# Side-chain edits in a minibinder designed against Leifsonia FliJ

The target was FliJ from Leifsonia, a helical protein of the bacterial flagellar export apparatus. The site considered was an extended surface along its helices, where aromatic and aliphatic side chains lie among polar and charged ones.

Target sequence, possibly one domain of the protein: MEREYTISALENRAADDIATVRLLEQQWDDYREVMHENTARFEEAGIGMGAKTHSVHKGMAARRELDSYVGQLAYEQAELLAETAREIRSHAEFESERLRREKAGTSWG

Starting sequence of the 90-residue minibinder: MSDEAIFAEPLVRDLFQLYDFIAGLDDKEKYKDLASVDLSDAEKVIALIVKKRGLKEEVKIALEIAKKRAGYSDKFSSQLVKTLEKVVEE

The predicted pose of the binder on its target:
Amino acid sequence: MEREYTISALENRAADDIATVRLLEQQWDDYREVMHENTARFEEAGIGMGAKTHSVHKGMAARRELDSYVGQLAYEQAELLAETAREIRSHAEFESERLRREKAGTSWG
Amino acid sequence: MSDEAIFAEPLVRDLFQLYDFIAGLDDKEKYKDLASVDLSDAEKVIALIVKKRGLKEEVKIALEIAKKRAGYSDKFSSQLVKTLEKVVEE
């Protein structure tokens, strides 16, 4: 009974941590999409104002570099978060199995 | 205001949004344990883009406009403002 609460607590903590990782992944994906849409709107405004001026072209080039940086950053963070989620799950599964084997091997019920 | 100012203000606003996003990530303490981004590196990248693309005057104008805006954030906007002010004086 007390061992079952310990296993349940371990699994609940892992589920909470994985849910946090998924939320952070979604926040990065949503932000990347917002920034990409803002870049498209910025470029449309530049075309609409006559994208012949030097300042408009400089602004569009800077905006594309910012969007590229945000995309690279979001990709790198998503990869770290995905690996972290796999590690949390693997650790929780390993510990839960270990505790269940100790229960089966050392005590009744 | 000039056509150049019209384009500079949205660019500066979106740079502030980057800082606001990073500062507002859910479970920020837990994020530091799981994954993180260095805000000083983001500041350096933004400064390099402004220098590389020759946007010092446009950014200076946009900063003057942004400082008058209601809801101007001091914490992360202040750091970006300091970085950009240094760049425009160089």
């Amino acid at each position: 009974m007390e061992r079952e609460y310990t296993i349940s607590a371990l699994e609940n903590r892992a589920a909470d941590d994985i849910a946090t990782v998924r939320l952070l992944e979604q926040q990065w994906d949503d932000y990347r999409e917002v920034m990409h849409e803002n870049t498209a709107r910025f470029e449309e405004a530049g075309i609409g104002m006559g994208a012949k001026t030097h300042s408009v072209h400089k602004g569009m080039a800077a905006r594309r570099e910012l969007d590229s940086y945000v995309g690279q950053l979001a990709y790198e963070q998503a990869e770290l978060l995905a690996e972290t989620a796999r590690e949390i799950r693997s650790h929780a599964e390993f510990e839960s199995e270990r505790l269940r084997r100790e229960k089966a091997g050392t005590s009744w019920g | 205001m000039s056509d150049e100012a019209i384009f500079a203000e949205p660019l500066v606003r979106d740079l502030f949004q980057l800082y606001d996003f990073i500062a507002g990530l859910d479970d920020k303490e837990k994020y530091k344990d799981l994954a993180s981004v260095d805000l000083s590196d983001a500041e350096k990248v933004i400064a390099l883009i402004v220098k590389k693309r020759g946007l010092k005057e446009e950014v200076k104008i946009a900063l003057e406009i942004a400082k008058k805006r209601a809801g101007y954030s001091d914490k992360f906007s202040s750091q970006l403002v300091k970085t950009l002010e240094k760049v425009v004086e160089e």

All structures and binding outcomes described here were computed, and none was measured. Each round applied its edits to the working design, the best one up to that point, and was compared with it. The starting design could not be placed on the target with confidence.

## Round 1. D14W

With D14W, the binder was predicted to bind less readily. The edit replaced a small acid in binder helix 1 with a large aromatic side chain. Neither version had a reliable placement, so no contact could explain the difference, and the edit was dropped.

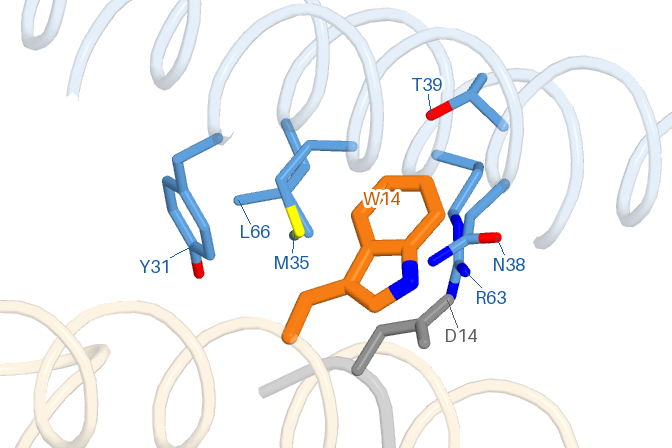
Binder edit D14W near target Y31, M35, N38 and R63, with the old side chain in gray, the new one in orange and target residues in blue. These views use one predicted model apiece and draw its polar contacts as dashes; the text follows the consensus of the predictions, so the two can differ.

## Round 2. L25I

The L25I variant was predicted to be detrimental. Isoleucine kept this helix 1 position hydrophobic but branches closer to the backbone, which generally suits helices less well than leucine. The binding mode remained unresolved, leaving the cause unknown, and L25 was retained.

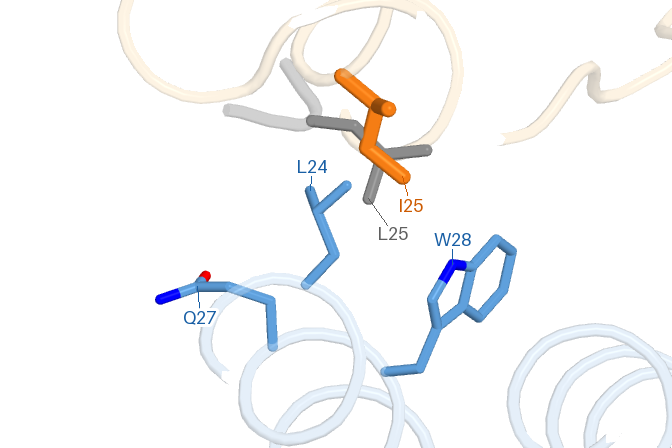
Binder edit L25I beside target L24, Q27 and W28.

## Round 3. L11M and L18I

L11M and L18I together made for a looser binder in the prediction. Both exchanged a helix 1 leucine for a hydrophobic residue of similar size. These conservative changes produced no trustworthy complex in which to tell their effects apart, and neither was kept.

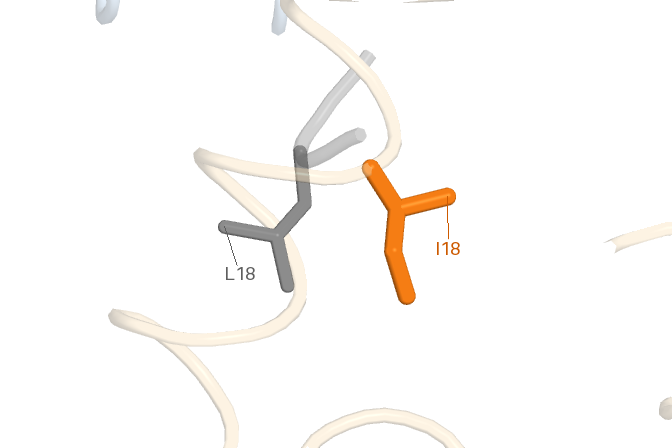
Binder edit L18I, with the old binder laid onto the new pose and no target residue close enough to draw.

## Round 4. E4V and L55F

Carrying E4V and L55F, the binder was expected to engage the target less readily. The first edit removed a negative charge from helix 1, and the second put an aromatic ring in helix 3. Placement was uncertain before and after, so contacts offered no explanation. Both edits were discarded.

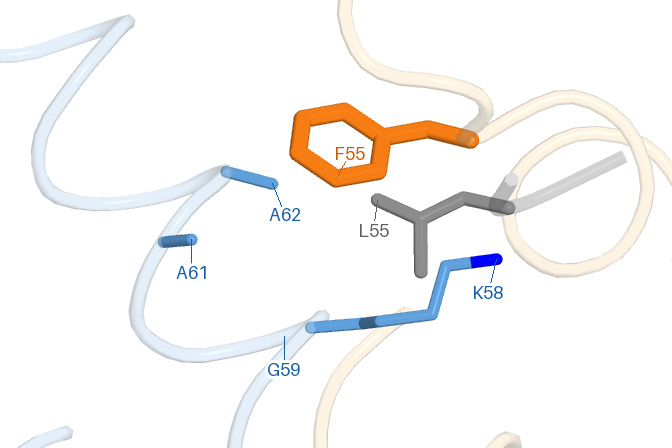
Binder edit L55F near target K58, G59, A61 and A62.

## Round 5. L25R and E58K

For L25R with E58K, the computed verdict was unfavorable. The pair made the binder more positive, replacing a leucine in helix 1 and reversing a charge in helix 3. No dependable interface emerged to show which change mattered, and the starting sequence remained the working design.

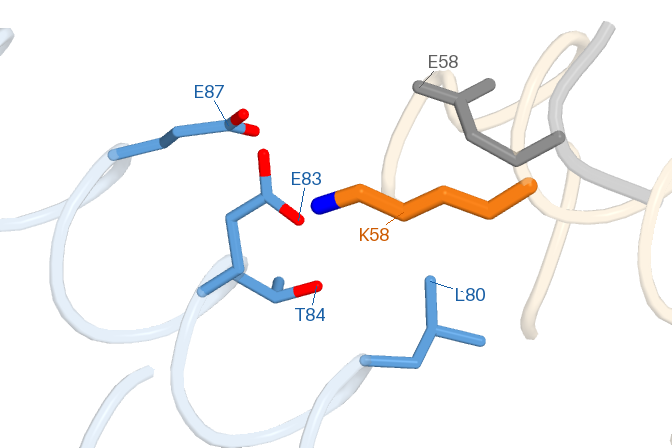
Binder edit E58K near target L80, E83, T84 and E87, with the old binder laid onto the new pose.

## Round 6. L55A

L55A probably loosened predicted binding, although this outcome was less certain. Alanine favors helices but removed most of the hydrophobic side chain at this helix 3 position. With the complex still poorly defined, no particular contact could be held responsible, and the leucine stayed.

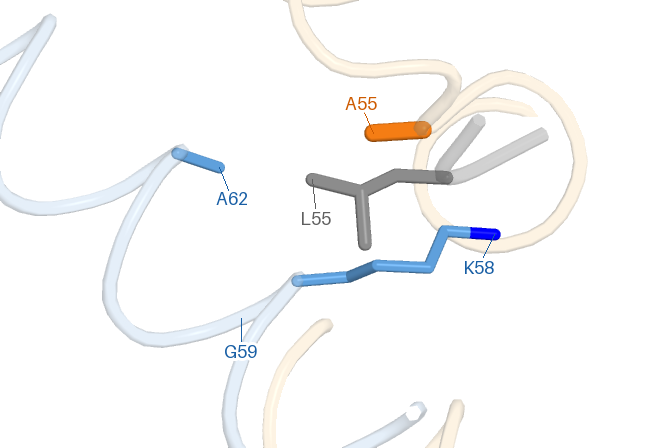
Binder edit L55A near target K58, G59 and A62.

## Round 7. L18F and R53H

With L18F and R53H, the binder was predicted to bind far more readily, and it now had a well-defined position on the target. Binder F18, in helix 1, lay against target Y31, L66, Y69 and V70. Binder H53, in helix 2, rested on target A61 and A62 and hydrogen-bonded to target E65.

A phenyl ring plausibly suited the aromatic and aliphatic patch by covering more of it than leucine could. The compact histidine could lie close to the alanines while still offering a polar group to the glutamate. This round could not divide the credit, and both edits entered the working design.

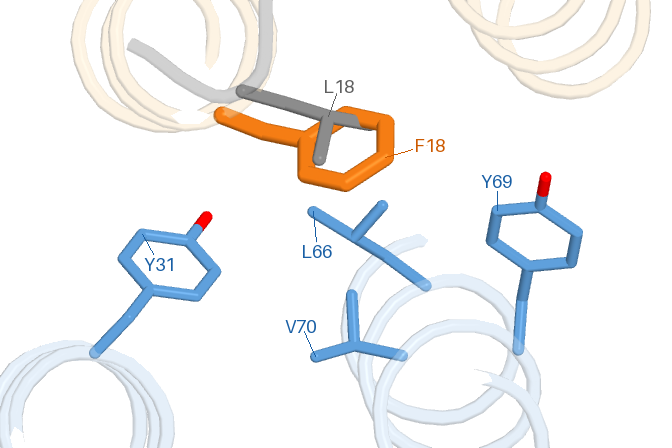
Binder edit L18F among target Y31, L66, Y69 and V70.

## Round 8. F21Q and E58K

The combination of F21Q and E58K was computed to be strongly detrimental. Binder F21, in helix 1, had leaned against target Q27, W28 and Y31. Binder E58, in helix 3, had formed a hydrogen bond with target S55 and a salt bridge with target K58.

The variant lost its defined placement. Either a polar amide on the aromatic patch or a lysine facing the target's lysine could have been responsible. Neither edit was kept.

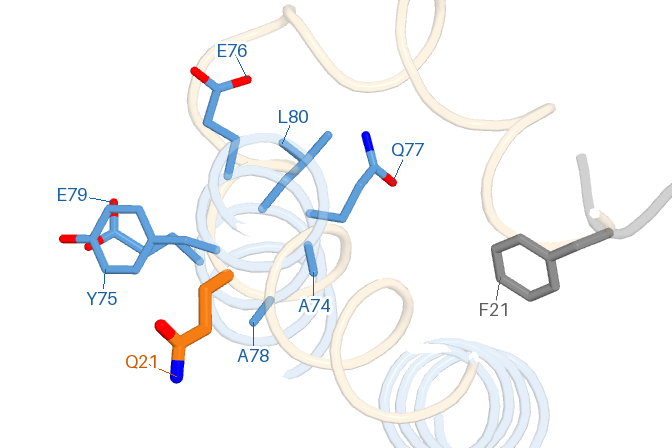
Binder edit F21Q near target A74 through L80, with the variant laid onto the earlier design's pose.

## Round 9. F21L and E58M

F21L with E58M gave a much looser predicted binder, again without a reliable placement. Leucine preserved hydrophobicity at binder position 21 but lacked the broad ring that had met target W28 and Y31. Methionine avoided charge repulsion at binder position 58 but could not form the salt bridge to target K58. Even these milder changes were poorly tolerated as a pair, and both were dropped.

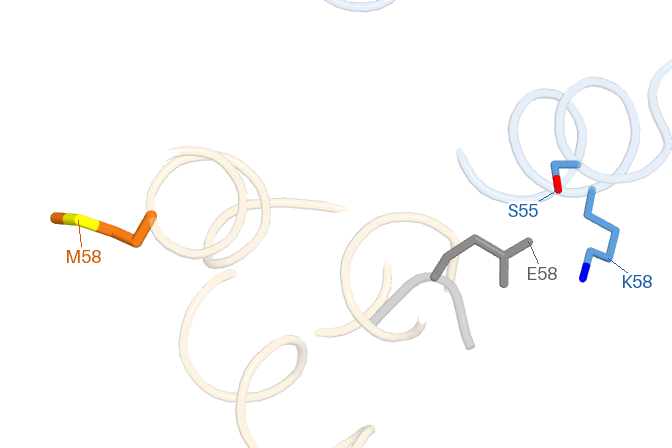
Binder edit E58M beside target S55 and K58, with the variant laid onto the earlier design's pose.

## Round 10. L34G

After L34G, the binder was expected to bind about as before. Binder L34, in the loop after helix 1, had touched target L80 and L81, whereas glycine made no persistent contact. Binder I22 also lost target W28, and binder S36 lost its hydrogen bond to target Q77, while binder I6 gained contact with target M49. The leucine apparently contributed little, or its loss was offset. The working design was unchanged.

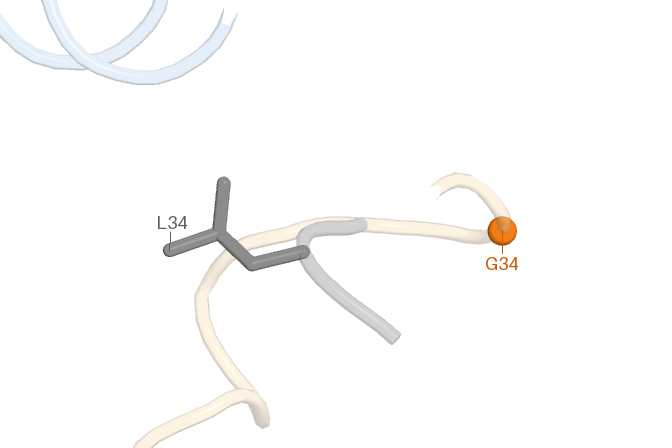
Binder edit L34G, with the old binder laid onto the new pose and no target residue near enough to show.

## Round 11. Y31R and E58L

The verdict on Y31R with E58L was a large predicted loss, and the binder could no longer be positioned confidently. Binder Y31, in the loop, had hydrogen-bonded to target D17 and lain against D17, T20 and V21. Arginine could in principle pair with that aspartate, but might have replaced the ring's packing poorly. Leucine at binder position 58 also removed the acid that had engaged target S55 and K58. The two effects were inseparable, and both edits were discarded.

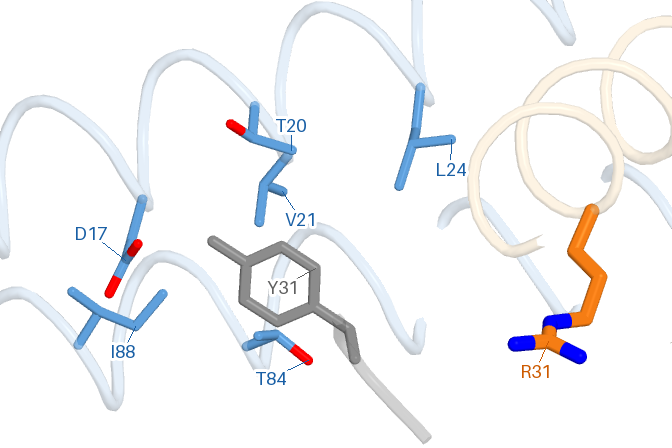
Binder edit Y31R near target D17, T20, V21 and L24, with the variant laid onto the earlier design's pose.

## Round 12. F18K

F18K alone made the binder far looser in the prediction. The contacts of binder F18 with target Y31, L66, Y69 and V70 gave way to an unresolved complex. Lysine would be costly to bury in this largely nonpolar patch and would cover it less well than a ring. The result supported position 18 as an anchor, and phenylalanine was retained.

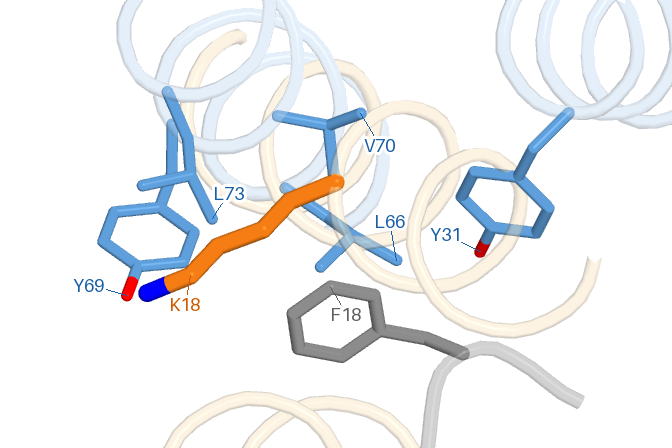
Binder edit F18K among target Y31, L66, Y69, V70 and L73, with the variant laid onto the earlier design's pose.

## Round 13. S36R

With S36R, the binder was predicted to bind more readily. Serine at this loop position had hydrogen-bonded to target Q77, whereas arginine lay against target L80. Its long aliphatic stem may have covered the leucine while leaving the charged tip exposed to water. Elsewhere, binder I6 gained contact with target M49 and binder F7 lost contact with target G59. S36R was carried forward.

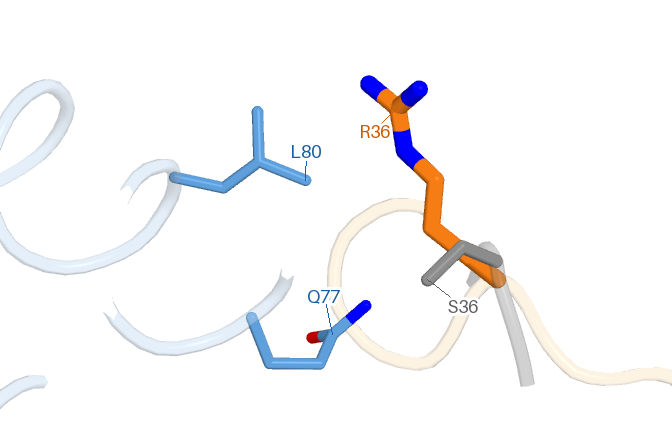
Binder edit S36R beside target Q77 and L80.

## Round 14. H53V and E58K

The H53V and E58K variant was predicted to be severely detrimental. Binder V53 kept contact with target A62 but lost A61 and the hydrogen bond to E65. The lysine at binder position 58 found no stable partner, and the salt bridge to target K58 disappeared.

The binder shifted, separating its I49 from target A62 and its G54 and L55 from target K58. Lost polar pairing and repulsion between the lysines were both plausible causes. Neither edit was adopted.

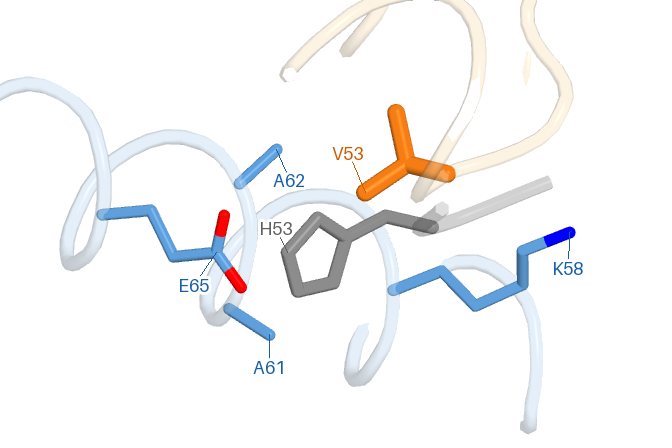
Binder edit H53V near target K58, A61, A62 and E65.

## Round 15. L34Y and V45K

L34Y and V45K together yielded a tighter predicted binder. Binder L34, in the loop, had by then been making a backbone hydrogen bond to target Q77. Tyrosine instead spread across target D17, T20, V21, T84 and I88 and hydrogen-bonded to D17, a good match for a ring with a polar tip. In helix 2, binder K45 preserved the valine's contact with target Y69 and added packing and a salt bridge with target E65.

Binder L11, L25 and Y31 gained contact with target F42, Q27 and L23, respectively. Binder K28 left target L24, and binder K30 lost its salt bridge to target D17. Either edit could have driven the gain, and both joined the working design.

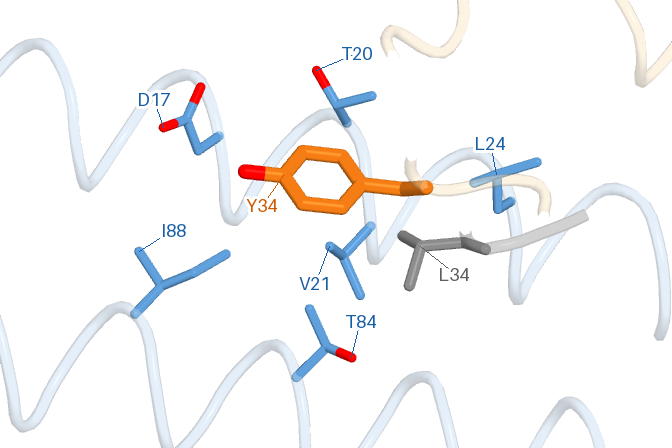
Binder edit L34Y near target D17, T20, V21, T84 and I88, with the old binder laid onto the new pose.

## Round 16. L15F and Q17D

Given L15F and Q17D, both in helix 1, the binder was expected to bind less readily. Binder F15 pressed against target L66, which leucine had only grazed. The aspartate at binder position 17 lost the glutamine's hydrogen bond to target N38 and merely brushed target Y31.

Binder K30 regained its salt bridge to target D17 and binder Y31 reached target T20, but binder L11, D14 and L25 lost contact with target F42, N38 and Q27, respectively. The larger ring may have unsettled the seating of helix 1. The pair was dropped.

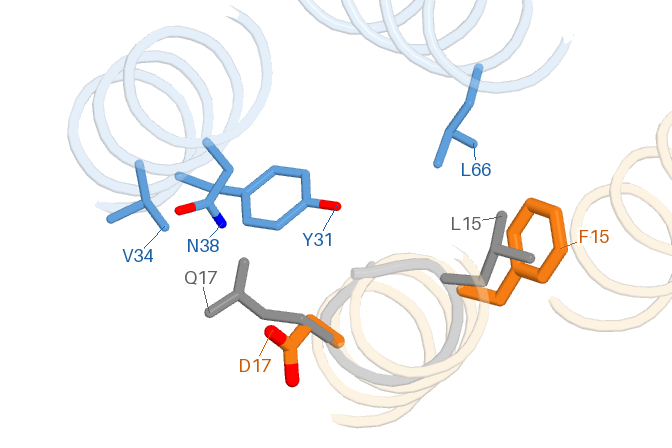
Binder edits Q17D and L15F near target Y31, V34, N38 and L66.

## Round 17. Q17D

On its own, Q17D was computed to be inconsequential. The shorter side chain again gave up the hydrogen bond to target N38 and made only glancing contact with target Y31, while binder D14 lost its packing against N38. These contacts therefore seemed dispensable, which implicated L15F, alone or in combination with Q17D, in the previous round's loss. The working design kept its glutamine.

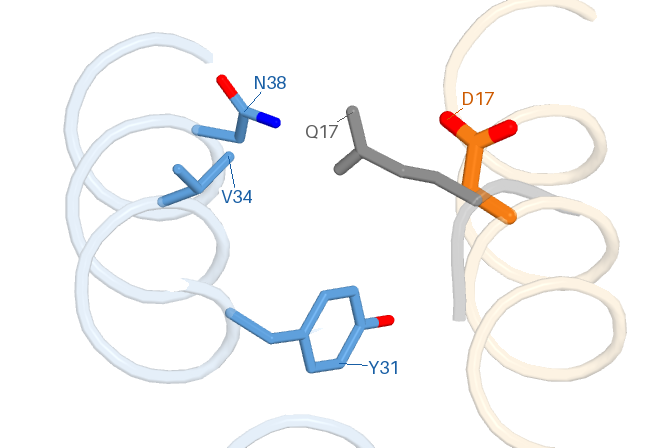
Binder edit Q17D near target Y31, V34 and N38.

## Round 18. D3W and I22F

D3W with I22F made the binder much looser by prediction, although both helix 1 positions reached more of the target. Binder W3 added target T53 and V56 to the existing contact with M49, and binder F22 added target L73 to W28. Binder D14 also met target M35, and the backbone of binder F18 hydrogen-bonded to target Y31.

However, binder L11, L25 and Y31 lost contact with target F42, Q27 and L23, respectively. The added bulk may have disturbed the fit along the helix, but the contacts did not clearly account for so large a loss. Neither edit was kept.

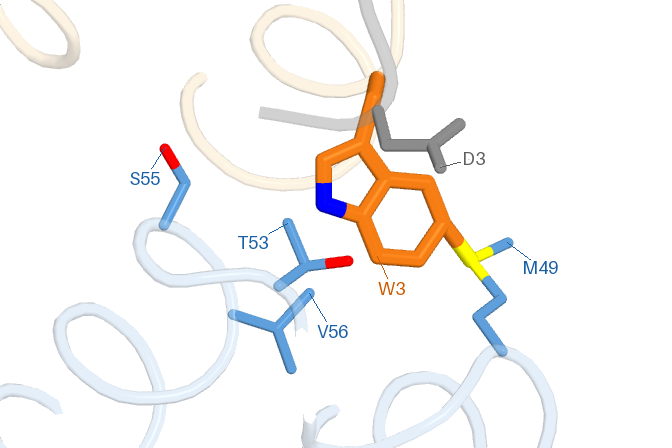
Binder edit D3W near target M49, T53, S55 and V56.

## Round 19. D3Y and Y31L

With D3Y and Y31L, the binder was predicted to bind much as before. Binder Y3, in helix 1, touched target T53 as well as M49. In the loop, binder L31 kept target L23 and L24 but lost Q27. Binder L11 lost target F42, binder K32 its salt bridge to target D17, and binder R36 its hydrogen bond to target T84.

Gains and losses may have cancelled. The tolerance of a ring at position 3 hinted that I22F, or the greater size of tryptophan, had been the difficulty in round 18. The working design was left unchanged.

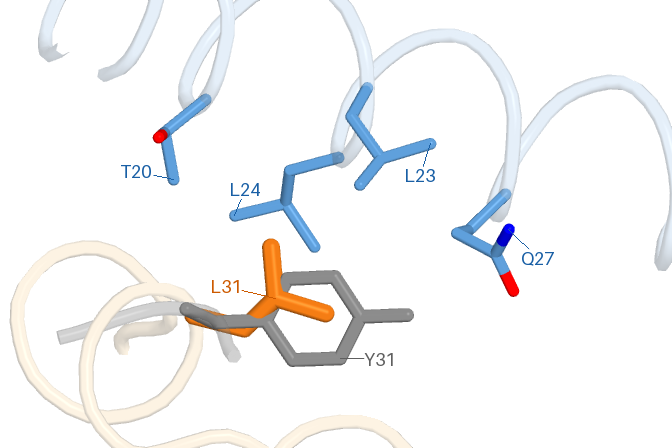
Binder edit Y31L beside target T20, L23, L24 and Q27.

## The final design and what the target favors

The best design overall came from round 15 and carried L18F, L34Y, S36R, V45K and R53H. It was predicted to bind far better than the starting design, through a confidently modelled interface.

Final sequence: MSDEAIFAEPLVRDLFQFYDFIAGLDDKEKYKDYARVDLSDAEKKIALIVKKHGLKEEVKIALEIAKKRAGYSDKFSSQLVKTLEKVVEE

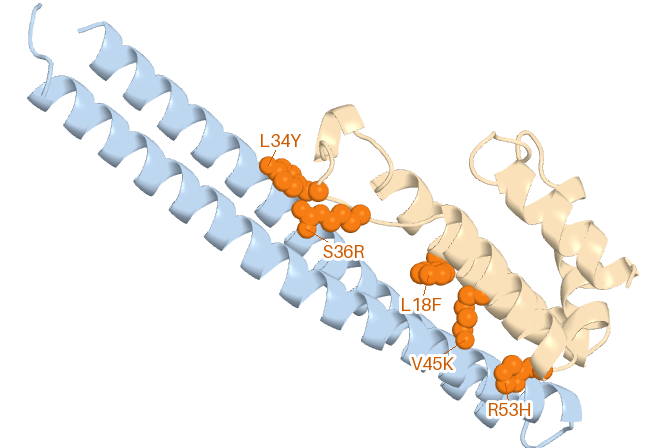
The whole final complex, with the target in pale blue, the binder in pale orange and side chains that differ from the start as orange spheres.

The predictions favored an aromatic center in binder helix 1, with F18 against target Y31, L66, Y69 and V70, and F21 against target Q27, W28 and Y31. The evidence was most direct for F18, since F21 was only changed alongside E58. Binder F7 and L11 extended the modelled hydrophobic contact to target F42.

Around this center, the predictions favored side chains that combine packing with polar chemistry. In the loop, these were binder Y34, bonding to target D17, and binder R36, lying along target L80. In helix 2, binder K45 and H53 both engaged target E65. In helix 3, an acid at binder position 58 appeared to suit target K58, as every variant that replaced it fared worse, though always with a second edit. Binder positions 3, 17 and 31 accepted some substitutions with little predicted change.

The predictions argued against a charge at binder position 18 and, less directly, against losing the ring at 21, the histidine at 53 or the acid at 58. They also urged caution with larger rings at 15 and 22, where variants gained local contacts but were predicted to bind more weakly overall.